# Tracing side-chain replacements in a nanobody against a PRD domain-containing protein

The target is a PRD domain-containing protein from Pasteurellaceae.

Target sequence: MDIQSHLKMLQVRKLIDEQIVEIVFNAQDHLAQHWHVDVNTMQVQTLLVHLANALGRIKRQHCASPLHKDFQIKIQSAVCFPVVSAMHQDILDLIPFPIPDNEQTYFLANYYSLLLDQPDILKKCN

Starting nanobody, numbered sequentially along the chain: QVQLVESGGGLVQPGGSLRLSCAASGSDVELAGNGWYRQAPGKQRELVAHISVFDGTKYADSVKGRFTISRDNAKNTVYLQMNSLKPEDTAVYYCNEFEYAFLGFPIIFPGESSSWGQGTQVTVSS

All structures and binding effects here are model predictions, and experiments might show something different.

## L31->M

L31->M, in the binder's CDR1 loop, scores below the starting design, our initial baseline. The leucine rests against target M9, L10 and R13, whereas the methionine variant cannot be placed reliably on the target. A branched, less flexible side chain may suit this helical patch better.

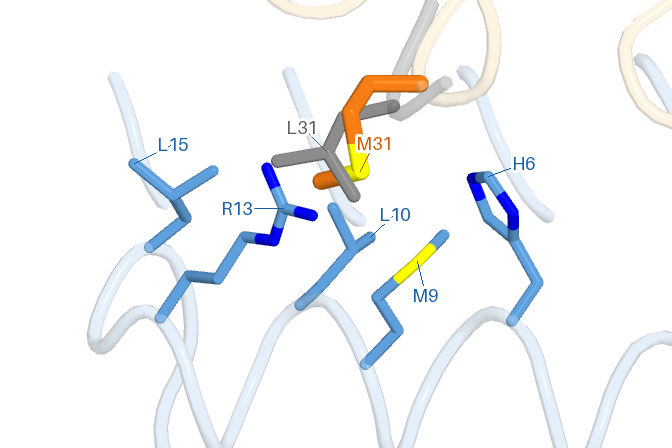
L31->M beside target M9, L10 and R13, with the old side chain gray, the new one orange and target residues blue. Each close-up shows one of several predicted models, with close polar atoms joined by dashes; the description keeps to bonds found in a majority of the models.

## V53->D, F102->Y and L103->I

Combining V53->D in CDR2 with F102->Y and L103->I in CDR3 is computed to be unfavorable. In the baseline, V53 contacts target H6 and V49, while F102 meets target S113 and L103 grazes it. The variant has no dependable binding geometry. Partly burying a charge at position 53 could be costly, but that replacement is not tested alone.

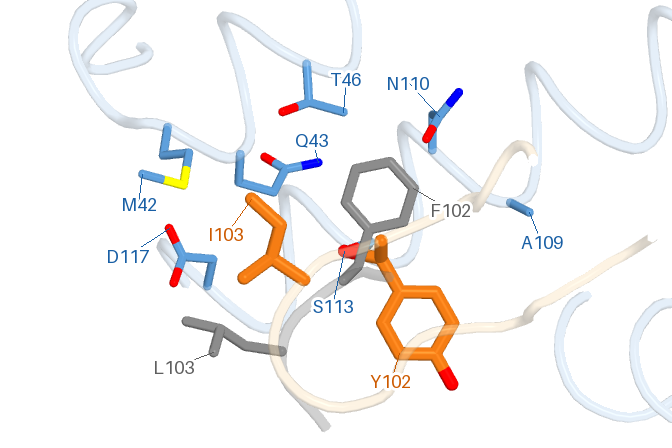
F102->Y and L103->I near target T46, A109, N110 and S113.

## D28->S

With D28->S in CDR1, predicted affinity falls. The aspartate forms a salt bridge with target R13, which neutral serine cannot reproduce, and the modelled complex becomes uncertain. This suggests that the charge pair helps anchor CDR1.

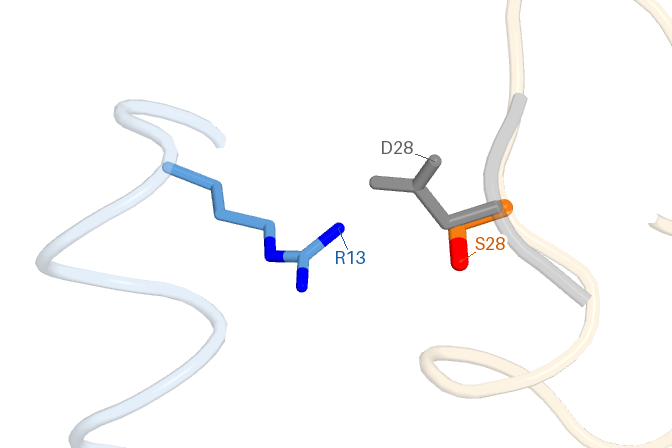
D28->S next to target R13.

## L31->M, E99->L and G111->T

The variant carrying L31->M, E99->L and G111->T scores below the baseline. In CDR3, E99 originally lies against target H50 and hydrogen-bonds to N53, while G111 brushes target R57. Leucine's side chain cannot make that bond. No reliable complex emerges, but L31->M alone has the same effect, so the cost of the CDR3 replacements is unknown.

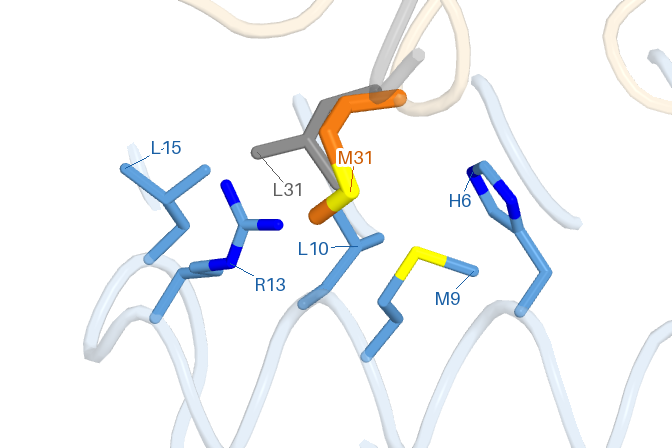
L31->M among target H6, M9, L10, R13 and L15.

## L31->F

L31->F is computed to be unfavorable. Leucine's fit against target M9, L10 and R13 gives way to an uncertain placement of the binder. Phenylalanine and methionine are both hydrophobic, so this patch probably selects for shape as well.

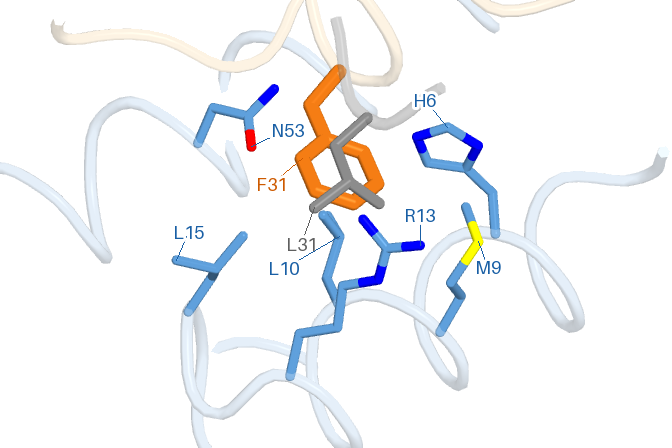
L31->F with target M9, L10, R13 and N53.

## L31->I, Y100->I and E112->D

Predicted affinity is about unchanged by L31->I, Y100->I and E112->D, so the starting design remains the baseline. I31 holds on to target L10 and R13, though not M9, consistent with a preference for branched aliphatic residues here.

In CDR3, I100 only skims target T46, where tyrosine makes fuller contact, and the shorter D112 loses the salt bridge to target R60. That bridge appears dispensable in this combination.

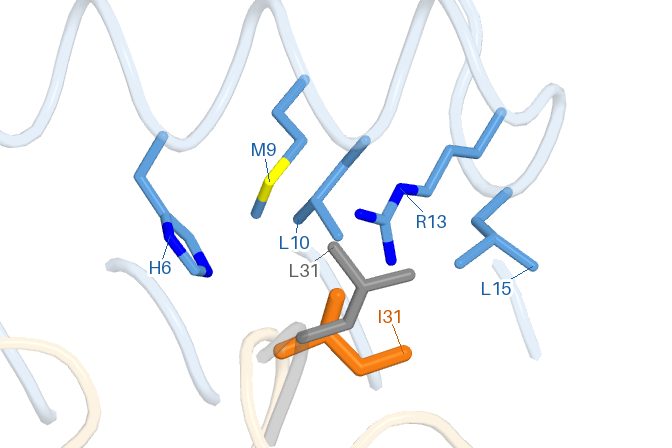
L31->I facing target M9, L10 and R13.

## A101->I

With A101->I in CDR3, predicted affinity rises, and this variant becomes the baseline. Neither alanine nor isoleucine makes a lasting target contact here, so the effect seems indirect. The binder shifts, bringing its F102 against target F71, I75 and A109, while V53 leaves target V49 and F105 leaves target Y112. Beta-branched isoleucine may bias the loop toward a shape that presents F102 to this hydrophobic patch.

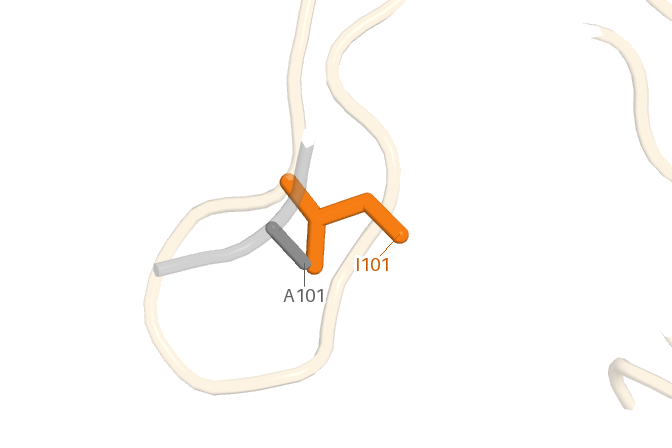
A101->I, with no target residue close enough to be drawn.

## E112->P

E112->P scores below the new baseline. In the shifted arrangement, the binder's glutamate leans on target R57, forms a salt bridge with R60 and hydrogen-bonds to H62. Proline keeps none of these. Binder L103 also loses target F71, although V53 regains target V49. The lost polar contacts or proline's backbone constraint could explain the drop in this particular loop.

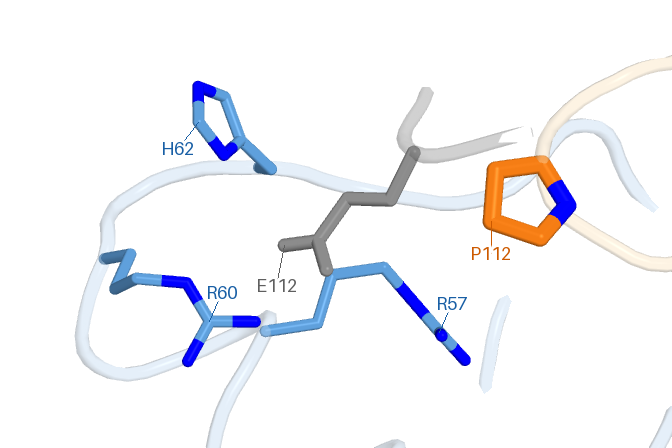
E112->P alongside target R57, R60 and H62.

## G104->P, E112->P and S113->D

Together, the CDR3 replacements G104->P, E112->P and S113->D are computed to be unfavorable. Previously unengaged positions find partners: P104 touches target L116, and D113 hydrogen-bonds to target H62. P112 sits against target R57 and A64 without glutamate's polar bonds.

Meanwhile, E99 loses its hydrogen bond to target N53, and F102 comes away from target F71 and I75. These losses plausibly outweigh the gains.

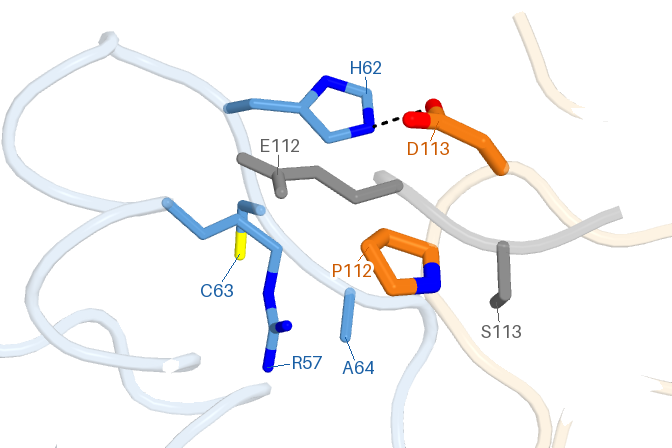
E112->P and S113->D near target R57, H62 and A64, with the old binder laid onto the new pose.

## D28->W, V53->H and F109->W

Predicted affinity falls sharply with D28->W, V53->H and F109->W. In the baseline, D28 pairs with target R13, V53 touches target H6, and F109 nestles among target H50, R57, A64 and Y106. The variant yields no trustworthy complex. Every replacement adds bulk and the charge at 28 disappears, so crowding and a missing salt bridge are both possible causes.

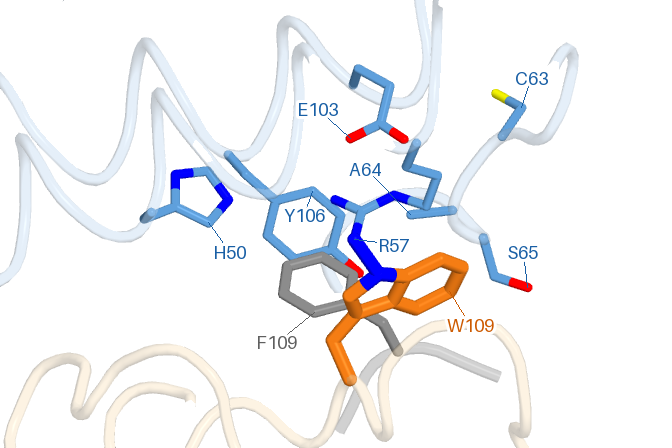
F109->W amid target H50, R57, A64 and Y106.

## F109->Y, P110->V and G111->K

The combination of F109->Y, P110->V and G111->K scores below the baseline. The binder moves, and Y109 retains only a glancing touch on target Y106. V110 now contacts that residue, while K111 makes backbone hydrogen bonds with target S65 and Y106.

Elsewhere, I101 gains target Y106 and A109, but E30 loses its salt bridge to target R13, and Y100 leaves target H50 and N110. Changes in CDR3 can evidently disturb CDR1 too.

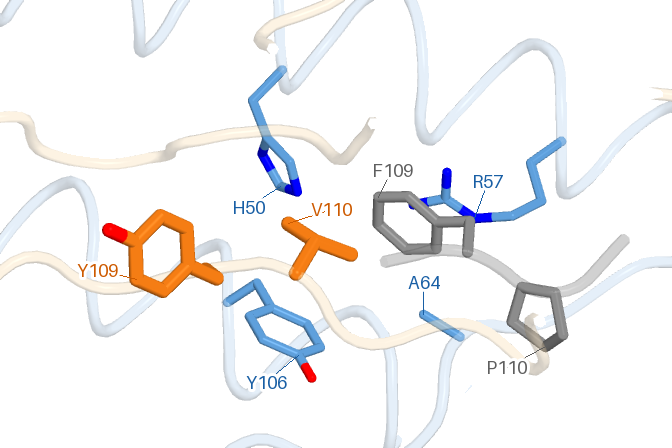
P110->V and F109->Y near target H50, R57, A64 and Y106, with the old binder overlaid on the new pose.

## F109->I, E112->A and S113->D

The set F109->I, E112->A and S113->D is computed to be favorable and joins I101 in the baseline. The contacts do not explain why. None of the new residues steadily engages the target, so the interactions of F109 and E112 vanish, as does E99's hydrogen bond to target N53. The result does suggest that glutamate at 112 is not essential.

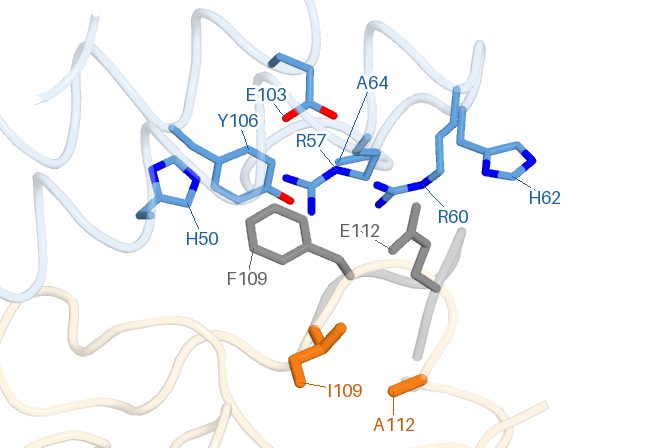
F109->I and E112->A with target H50, R57, R60, H62 and Y106.

## G104->P, P110->L and A112->P

With G104->P, P110->L and A112->P, predicted affinity falls. P110 in this baseline rests on target R57 and A64. In the variant, P112 reaches target R57, but neither L110 nor P104 has a stable partner.

The binder repositions, bringing I101 to target H50 and Y106 while separating L31 from target L10 and F102 from target F71. Relocating prolines may reshape the loop at the expense of those hydrophobic contacts.

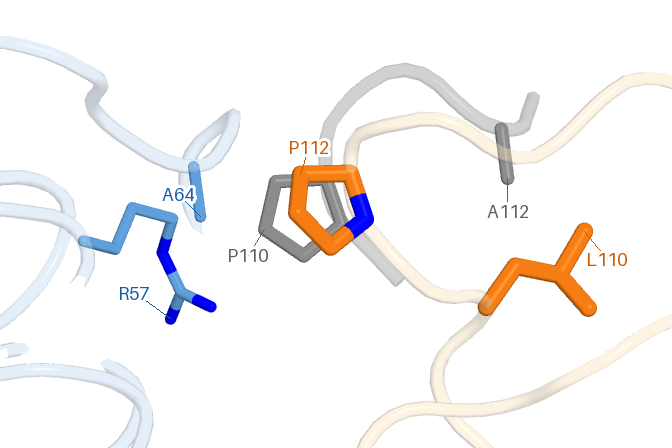
P110->L and A112->P beside target R57 and A64, with the old binder superimposed on the new pose.

## F102->V, A112->P and S114->Q

The variant with F102->V, A112->P and S114->Q is computed to be unfavorable. F102 spans target F71, I75, A109 and Y112, whereas valine only grazes target A109, N110 and S113. Binder positions 112 and 114 stay unengaged, I107 loses target Y106, and P110 loses target R57 and A64. Valine may be too small to cover the hydrophobic patch, though its effect is not isolated.

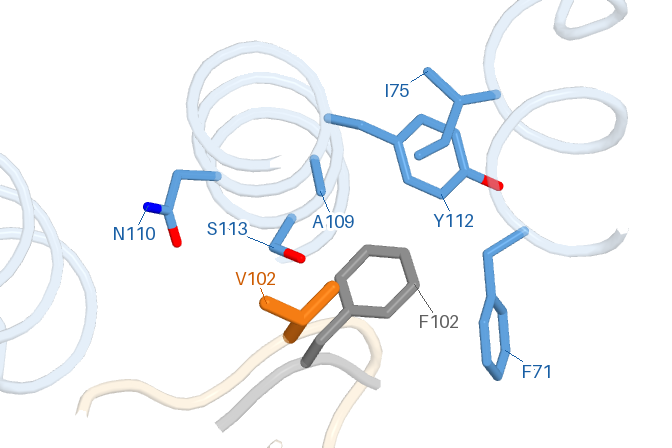
F102->V opposite target F71, I75, A109 and Y112.

## F98->G, P110->L and A112->P

Combining F98->G, P110->L and A112->P gives a variant that scores far above the baseline and takes its place. Position 98 has no persistent target contact before or after. L110 gives up proline's contacts and just brushes target Y106, while P112 settles against target A64 and Y106.

As the binder shifts, E99 recovers its hydrogen bond to target N53, and I101 meets target A109 and N110. Some contacts go, including F102's with target F71.

The earlier variant sharing P110->L and A112->P has G104->P in place of F98->G. Glycine at 98, at 104 or at both may therefore give the loop the freedom to adopt this arrangement.

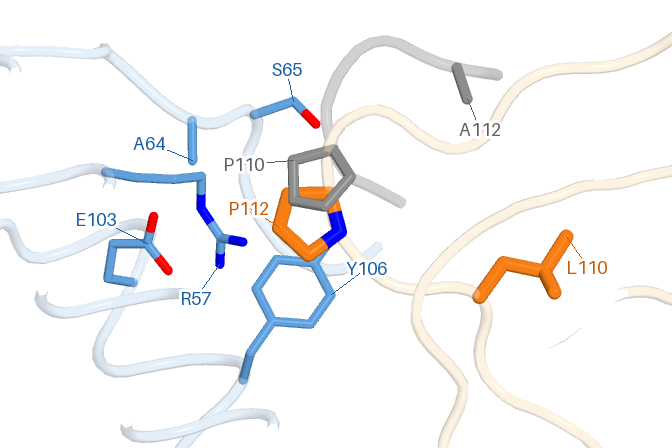
A112->P and P110->L near target R57, A64 and Y106, with the old binder laid onto the new pose.

## E99->W, L110->F and G111->R

Predicted affinity falls steeply with E99->W, L110->F and G111->R. The baseline's E99 contacts target H50, hydrogen-bonds to N53 and forms a salt bridge with R57. Tryptophan instead lies against target T46, V49 and H50, without those polar bonds. F110 and R111 find no lasting partners, and the bridge from E30 to target R13 breaks. Losing charge pairs is a likely cost, although any of the replacements could contribute.

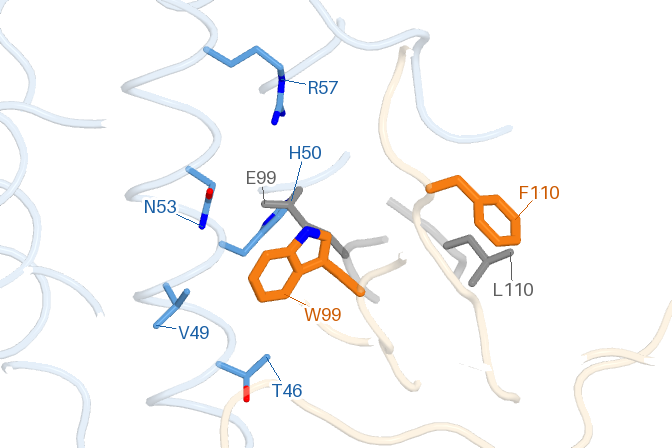
E99->W and L110->F with target T46, V49, H50, N53 and R57.

## The resulting design

The best design carries F98->G, A101->I, F109->I, P110->L, E112->P (by way of alanine) and S113->D, all in CDR3. It scores far above the start, and its interface is predicted with confidence.

Final sequence: QVQLVESGGGLVQPGGSLRLSCAASGSDVELAGNGWYRQAPGKQRELVAHISVFDGTKYADSVKGRFTISRDNAKNTVYLQMNSLKPEDTAVYYCNEGEYIFLGFPIIILGPDSSWGQGTQVTVSS

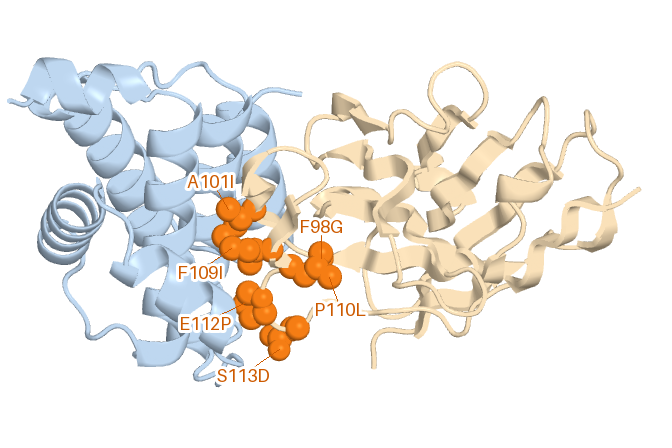
The whole final complex, with the target pale blue, the binder pale orange and side chains that differ from the start as orange spheres.

## What this target wants from a binder

The predictions favor acidic side chains facing the target's arginines: D28 and E30 at target R13, and E99 at target R57 and N53. Binder D113 adds a hydrogen bond to target H62. At position 31 they favor a branched aliphatic residue, while the aromatic F54, never varied, covers the target's N-terminus along with M42, Q45 and V49.

In CDR3, the favored design presents aliphatic side chains. I101 meets target A109 and N110, L103 covers target F71, Y112, S113 and L116, I109 touches target L67, F71 and Y106, and P112 rests on target A64 and Y106. Y100 and F102 add backbone hydrogen bonds with target H50 and S113, respectively.

The predictions argue against methionine or phenylalanine at 31 and against removing the charge at 28. Less directly, they disfavor hydrophobic replacements at 99, polar ones at 53 and a small residue at 102. Proline at 112 is part of a favorable variant only alongside G98, G104 and L110, so it is best treated as a feature of that whole loop.